The target is mouse Ubiquitin D: MASVRTCVVRSDQWRLMTFETTENDKVKKINEHIRSQTKVSVQDQILLLDSKILKPHRKLSSYGIDKETTIHLTLKVVKPSDEELPLFLVESKNEGQRHLLRVRRSSSVAQVKEMIESVTSVIPKKQVVNCNGKKLEDGKIMADYNIKSGSLLFLTTHCTGG

The starting design is a 72-residue minibinder: SNKLKREILEFVEKDRLKQAARYFANGDYNPEDFEYIRSEFEEKLAKFPGFFSEKEIRQHGKDFVKKVKALL

Computed backbone of the complex, before any changes:
């Protein structure tokens, strides 16, 4: 019969999360529970037992967490950095030609449309750009579209006369 | 193009080196830890379909682990 223990995770945002684990569970199981509750990706989670950083692939028992009924962990969330991400612009014309764009989460949609103009010669007013099923709207920033490394931007153009 | 492949590789390496620095901050590591960072690197690189073969991905994963070990 596997031993069951309660993990209490304290966020640096004062949020408390509790869930049960067994002695054979890997730390990653805790990371996945946190992701399901907070939408914070596993890579952005730092779990601490006292001063030790818990590694996702290791078992909880490897950290001496095998006899307690309640375990207190601290969650620190890595703030998303504003580094340049490689995105691929896919044109609906030109045989689906792809261009690499280097885009920050803080980049405005207007800035991205200027980048698109520089590689495609399509002026921003004629651009229709979709990312993750949403149209890019002027006045928003790319963080609003949940961009990640390798995200696709699909470019179509307005036809002004037929 | 070879330019796009190189840019993707540089980006993934930069991203994964940041994660490795956090992962090994305490100096506590074993062989399983290196296999974990290798698999994470390979998975991230594989998310760029059509740019790298399986052999290329595995070789870059090996090279990445060597680079991390040299920094420890």

The site on the target has a mixed character. One part is polar and rich in basic side chains, including Gln43, Asp44, Lys52, Lys55, His57 and Arg58. Another offers the nonpolar Leu85, Pro86, Phe88 and Leu100, along with the charged Glu83 and Arg102.

Nothing here is measured: all structures and effects on binding are a model's predictions. Each trial alters the best design so far, called the baseline, and is compared with it.

What does E40Q do, taking a negative charge off the binder's second helix?

Prediction: The change is predicted to diminish binding. Neither the starting design nor the variant can be placed reliably on the target, so contacts offer no explanation. The starting design remains the baseline.

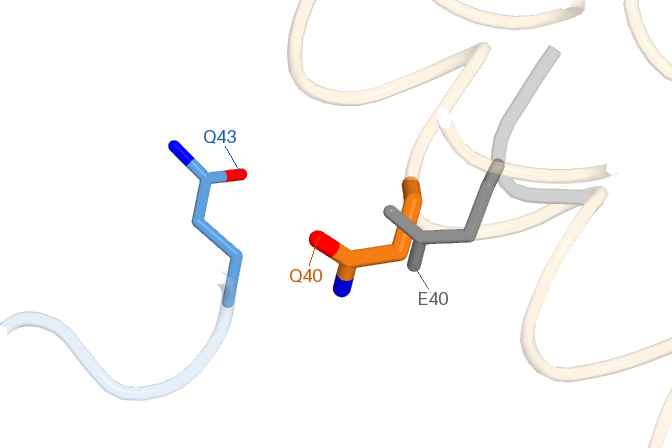
E40Q is shown near target Gln43, with the old side chain in gray, the new one in orange and the target residue in blue. Here and below, any dashes link polar atoms that lie close in one sampled model; the text goes by what most predictions agree on, which may be fewer bonds.

How does the binder respond to R22L, which puts a nonpolar side chain in place of a basic one in the first helix?

Prediction: This is predicted to be neutral. The binder still has no well-defined position on the target, and Arg22 stays.

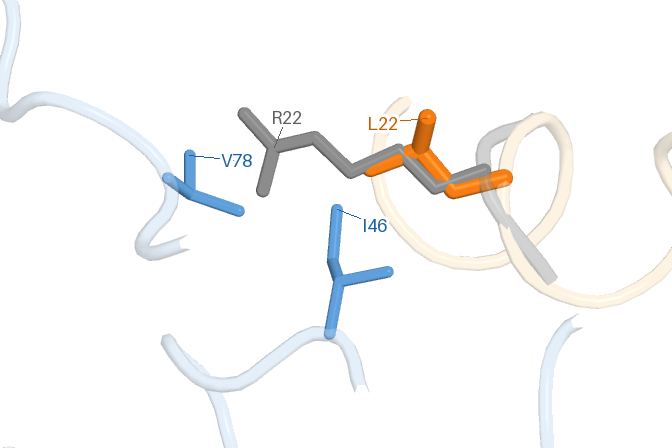
R22L is shown with target Ile46 and Val78.

What happens when F11L+R16T shrinks two side chains of the first helix?

Prediction: Predicted binding is essentially unchanged, and the pair is not kept. With no dependable complex before or after, this says little about either position's role in a bound design.

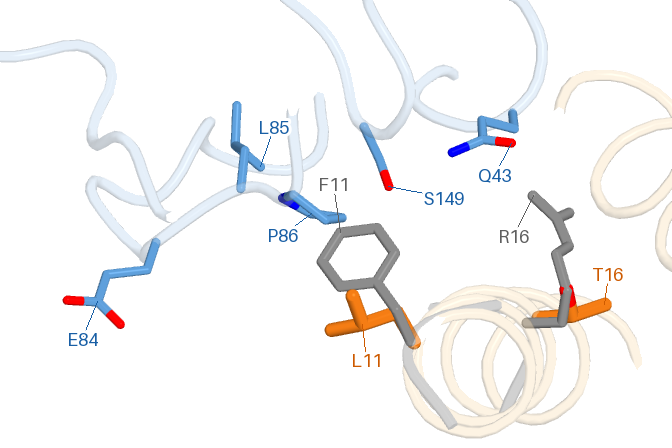
F11L+R16T is shown with target Gln43, Glu84, Leu85, Pro86 and Ser149.

What about Q19Y+D63N, which adds an aromatic ring to the first helix and removes a charge from the third?

Prediction: The pair is predicted to boost binding and becomes the baseline. The binder now takes up a defined position, with its Tyr19 resting against target Gln43, while its Asn63 makes no lasting contact. A ring offers a broader, more rigid packing surface than glutamine, which makes Tyr19 the likelier contributor, although this trial does not separate the two changes.

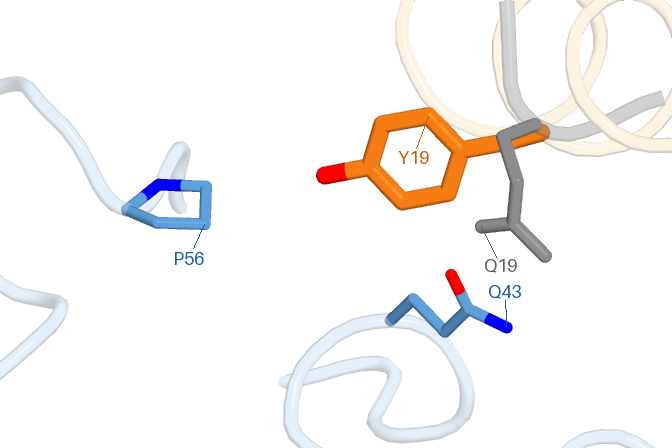
Q19Y is shown beside target Gln43 and Pro56.

How do two more aromatic side chains fare, in L4F+N26W?

Prediction: The predicted effect is negative, and both are dropped. In the baseline, binder Leu4 touches target Leu100, and binder Asn26 lies against target Ile53 and hydrogen-bonds to its backbone. The variant has no reliable placement. Tryptophan may be too bulky to reproduce that loop contact, but Phe4 could share the blame.

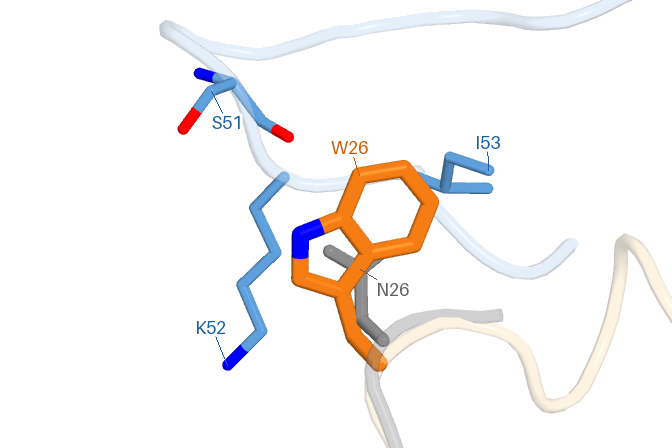
N26W is shown with target Ser51, Lys52 and Ile53.

What follows from L17M, an exchange of nonpolar side chains in the first helix?

Prediction: It is predicted to be neutral, so Leu17 stays. Neither side chain touches the target consistently, which probably explains the indifference. Elsewhere, binder Leu4 and Arg22 gain packing against target Arg98 and Ile46, respectively, and binder Lys44 loses a hydrogen bond to target Gln43.

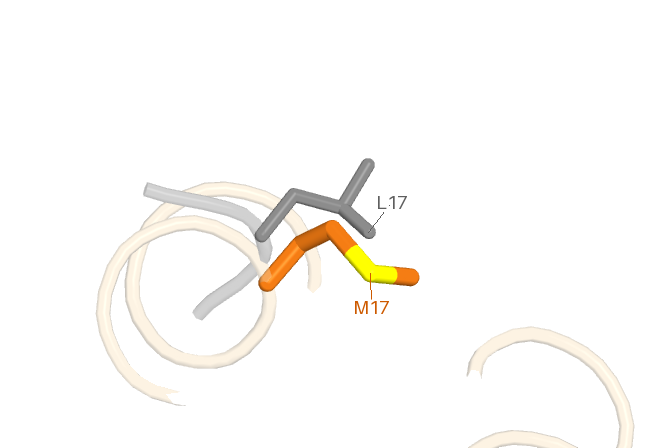
L17M is shown with no target residue near enough to draw.

What is the effect of R22T+Y36K, spanning the first two helices?

Prediction: The pair is predicted to destabilize the complex severely and is discarded. Binder Arg22 normally hydrogen-bonds to the backbone of target Gln43 and leans on target Val78, while binder Tyr36 covers target Pro56 and His57. The variant no longer docks convincingly. Threonine lacks arginine's reach and lysine lacks tyrosine's flat face, so either loss could be responsible.

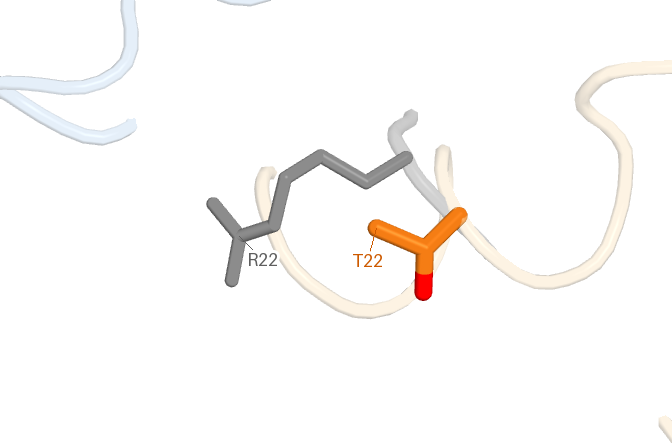
R22T is shown with the old binder overlaid on the new pose and no target residue within drawing range.

What does Y19F do, removing only a hydroxyl group?

Prediction: It is predicted to be deleterious, and the binder keeps Tyr19. Whereas tyrosine sits against target Gln43, the phenylalanine variant has no trustworthy placement, so a ring alone seems insufficient. The hydroxyl may suit these polar surroundings, though no specific hydrogen bond accounts for its value.

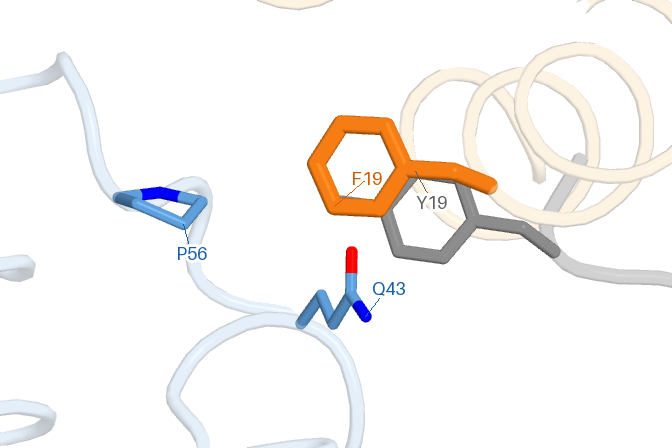
Y19F is shown beside target Gln43 and Pro56.

How does N26D play out, giving a binder loop a negative charge with little change in shape?

Prediction: It is predicted to boost binding greatly and joins the baseline. Binder Asp26 preserves the packing and backbone hydrogen bond with target Ile53 and adds a salt bridge to target Lys55. That lysine also gains a backbone hydrogen bond with binder Tyr23, while giving up its bridge to binder Asp33. The likely lesson is that a complementary charge pays when the existing fit is preserved, something the earlier tryptophan could hardly offer.

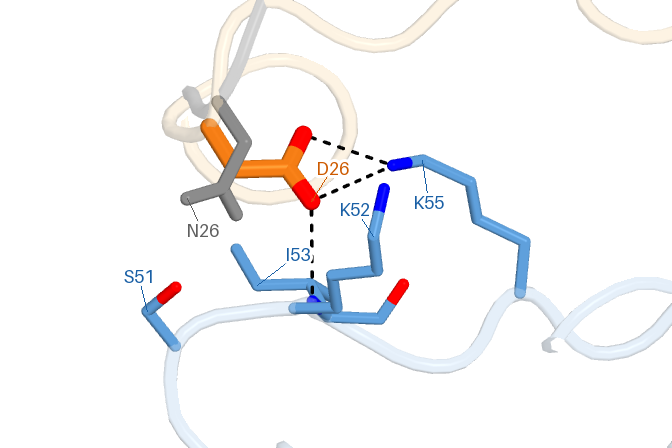
N26D is shown with target Ser51, Lys52, Ile53 and Lys55.

What comes of two conservative changes in the first helix, L4M+K18R?

Prediction: There is no appreciable predicted effect, and the baseline stands. The binder shifts, its residue 4 moving from target Leu100 to Arg98 and His99, and its residue 18 trading a salt bridge with target Glu83 for a hydrogen bond to target Gln43. Binder Lys14 takes over the bridge, so gains and losses may cancel.

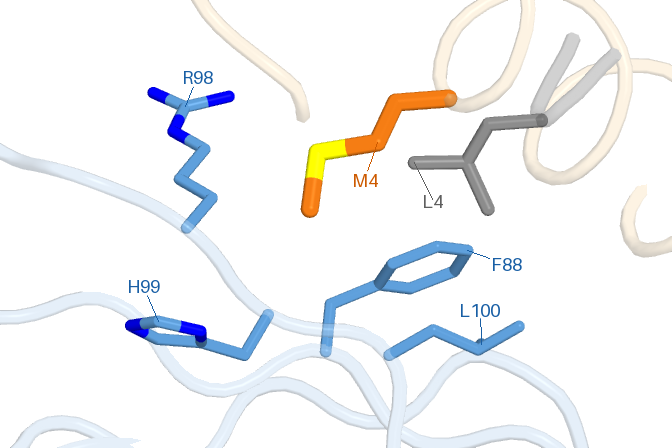
L4M is shown with target Phe88, Arg98, His99 and Leu100.

What if E7R+R16L reverses one charge in the first helix and removes another?

Prediction: The combination is predicted to diminish binding and is set aside. Binder Glu7 pairs with target Arg102, whereas Arg7 touches target Leu100 but brings positive charge close to that arginine. Binder Leu16 only grazes target Gln43, to which Arg16 hydrogen-bonds. Repulsion and the missing bond are both plausible costs.

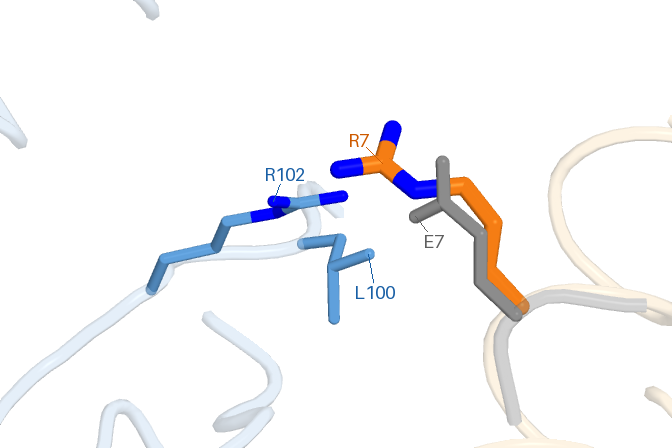
E7R is shown with target Leu100 and Arg102.

How does the interface take I8M+F48W, in the first helix and a loop?

Prediction: These changes are predicted to be neutral and are not carried forward. Both positions stay against target Phe88. Binder Met8 picks up target Pro86, which Trp48 relinquishes while keeping target Gly150. This patch appears to accept several nonpolar shapes.

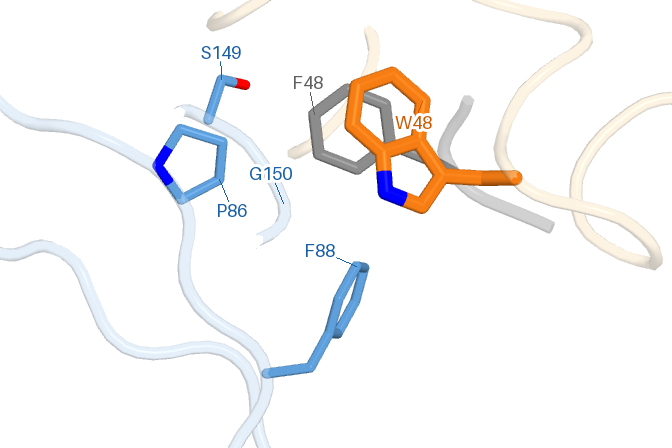
F48W is shown with target Pro86, Phe88, Ser149 and Gly150.

What happens with F11M+E40Q, which replaces a ring with a flexible chain and revisits position 40?

Prediction: Modelled binding stays level, and the baseline is retained. Binder Phe11 spans target Glu84, Leu85, Pro86 and Ser149, but Met11 reaches only Pro86, and binder Glu7 loses its bridge to target Arg102. The contacts do not explain why this costs so little. Binder residue 40 has no steady partner in either form.

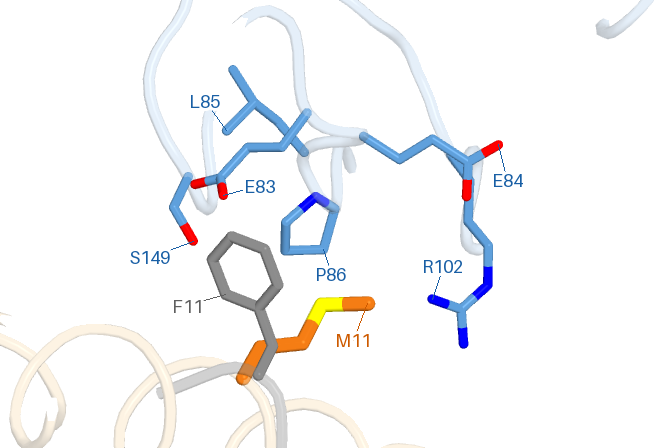
F11M is shown with target Glu83, Glu84, Leu85, Pro86, Arg102 and Ser149.

And when the same methionine comes with a tryptophan, in F11M+R16W?

Prediction: This too is predicted to be neutral and is not adopted. Binder Met11 now lies against target Pro86, Phe88, Ser149 and Gly150, and binder Trp16 replaces a hydrogen bond to target Gln43 with packing. Neither position seems to demand one particular side chain.

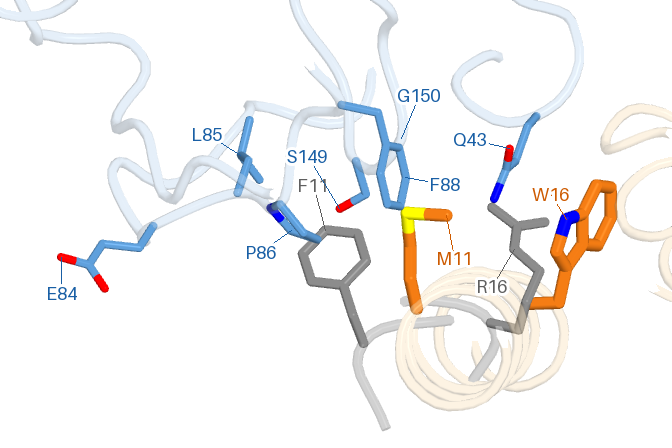
F11M+R16W is shown with target Gln43, Glu84, Leu85, Pro86, Phe88, Ser149 and Gly150.

What does R16Q+K18R do, exchanging two polar side chains in the first helix?

Prediction: The pair is predicted to be slightly beneficial and becomes the baseline. Binder Gln16 maintains the hydrogen bond to target Gln43, and binder Arg18 maintains the salt bridge to target Glu83. Elsewhere, binder Arg22 gains a bridge to target Asp44 and binder Tyr23 settles against target Pro56, while binder Tyr23 and Asp33 lose hydrogen bonds to target His57. The small gain may come from this rearrangement and cannot be assigned to either change.

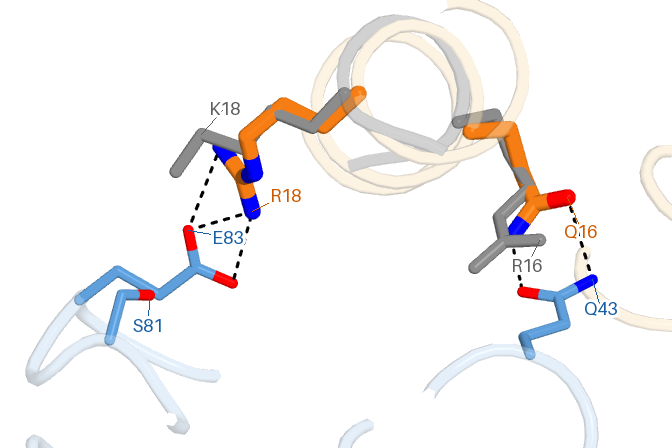
R16Q+K18R is shown with target Gln43, Ser81 and Glu83.

How do two threonines fare in place of charged residues, in R18T+E32T?

Prediction: The predicted effect is negative, so neither is kept. Binder Thr32 hydrogen-bonds to target His57, which Glu32 simply touches, but Thr18 loses the bridge to target Glu83, presumably for lack of reach. Binder Lys14 bridges to Glu83 instead, yet the link between binder Arg22 and target Asp44 disappears, along with some packing. The cost may therefore be spread across the interface.

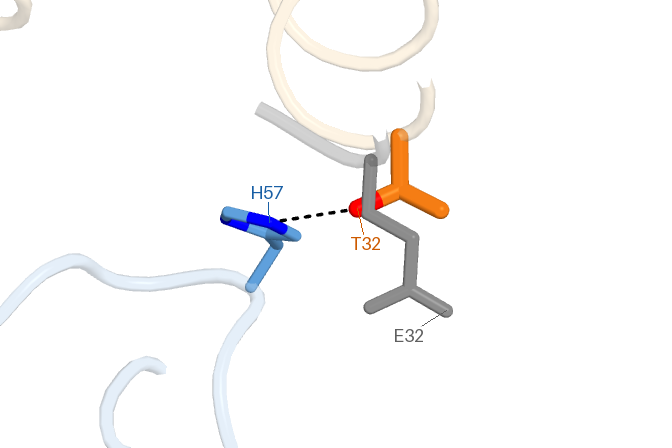
E32T is shown beside target His57.

What is the result of Q16S+D33Y, shortening one side chain and making another aromatic?

Prediction: It is predicted to be strongly deleterious, and the baseline holds. Binder Gln16 hydrogen-bonds to target Gln43, and Asp33, in the second helix, forms a salt bridge with target Arg58. With both replaced, no credible binding mode remains. Because position 16 tolerates other replacements, losing the acid beside a basic patch is the stronger suspect, though serine is not cleared.

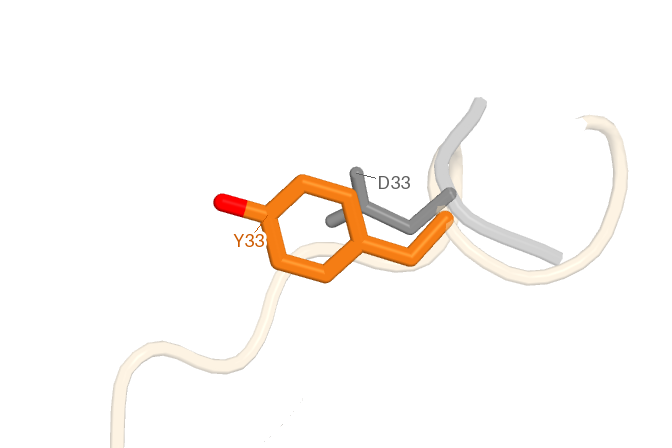
D33Y is shown with the old binder overlaid on the new pose and no target residue near enough to draw.

What about D26F+Y36T, which puts a ring in the loop and takes one from the second helix?

Prediction: The pair is predicted to diminish binding sharply and is rejected. The binder loses its defined placement. Phenylalanine cannot reproduce the polar links from binder Asp26 to target Ile53 and Lys55, and threonine is probably too small to cover target Pro56 and His57 as binder Tyr36 does. Their separate costs are unknown.

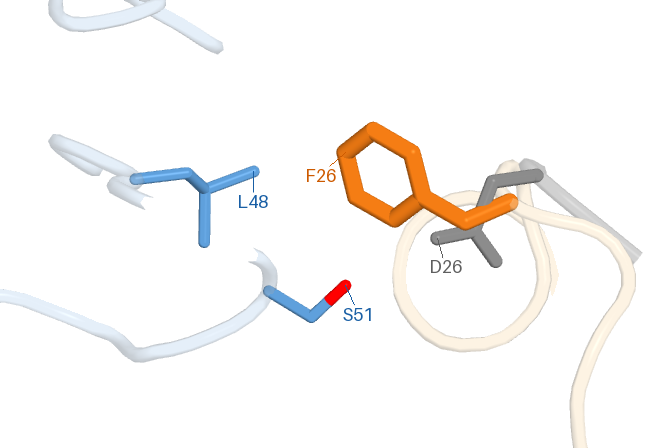
D26F is shown near target Leu48 and Ser51, with the old binder overlaid on the new pose.

How does the binder respond to E7L+Y23D, removing one acid from the first helix and adding another?

Prediction: These changes are predicted to destabilize the complex greatly and are not kept. The binder shifts, and its residue 7 leaves target Leu100 and Arg102 for Arg98. Binder Asp23 makes a backbone hydrogen bond with target Lys55 but lacks tyrosine's packing on that residue and Pro56. Binder Ile8 leaves target Phe88 for Phe154, and the new contacts apparently fail to compensate for the old.

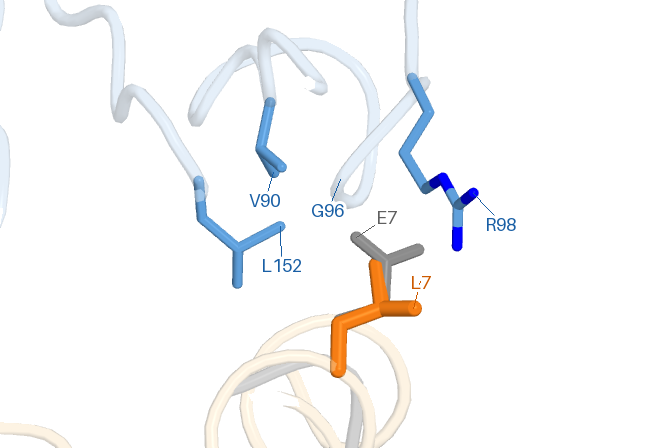
E7L is shown with target Val90, Gly96, Arg98 and Leu152, with the old binder overlaid on the new pose.

The best design overall carries R16Q+K18R+Q19Y+N26D+D63N: SNKLKREILEFVEKDQLRYAARYFADGDYNPEDFEYIRSEFEEKLAKFPGFFSEKEIRQHGKNFVKKVKALL

It is predicted to bind far better than the starting design, with moderate confidence in the modelled interface.

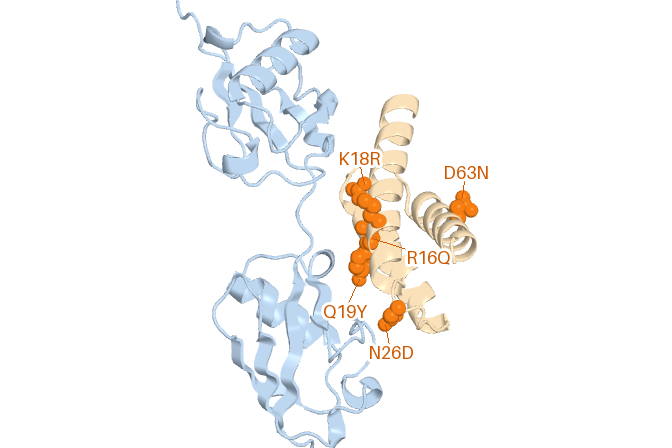
The whole final complex is shown with the target in pale blue, the binder in pale orange and the side chains that differ from the start as orange spheres.

What does this target want from a binder? The predictions most clearly favor a small acid at binder position 26, meeting target Lys55 and the Ile53 backbone, and tyrosine over phenylalanine at position 19, against target Gln43. Single changes support both preferences.

Paired changes suggest, less firmly, long basic side chains at binder positions 18 and 22 for target Glu83 and Asp44, an acid at 33 for target Arg58, and tyrosines at 23 and 36 around target Pro56. Binder positions 4, 8, 11 and 48 cover the nonpolar patch around target Pro86, Phe88 and Leu100 and accept some variety among nonpolar side chains. Position 16 is also accommodating, with glutamine facing target Gln43 in the best design.

The predictions argue against a positive charge at binder position 7 beside target Arg102, bulky rings at 26 or 33, and short replacements at 18, 22, 23 or 36, although each of these warnings comes from a trial with two changes.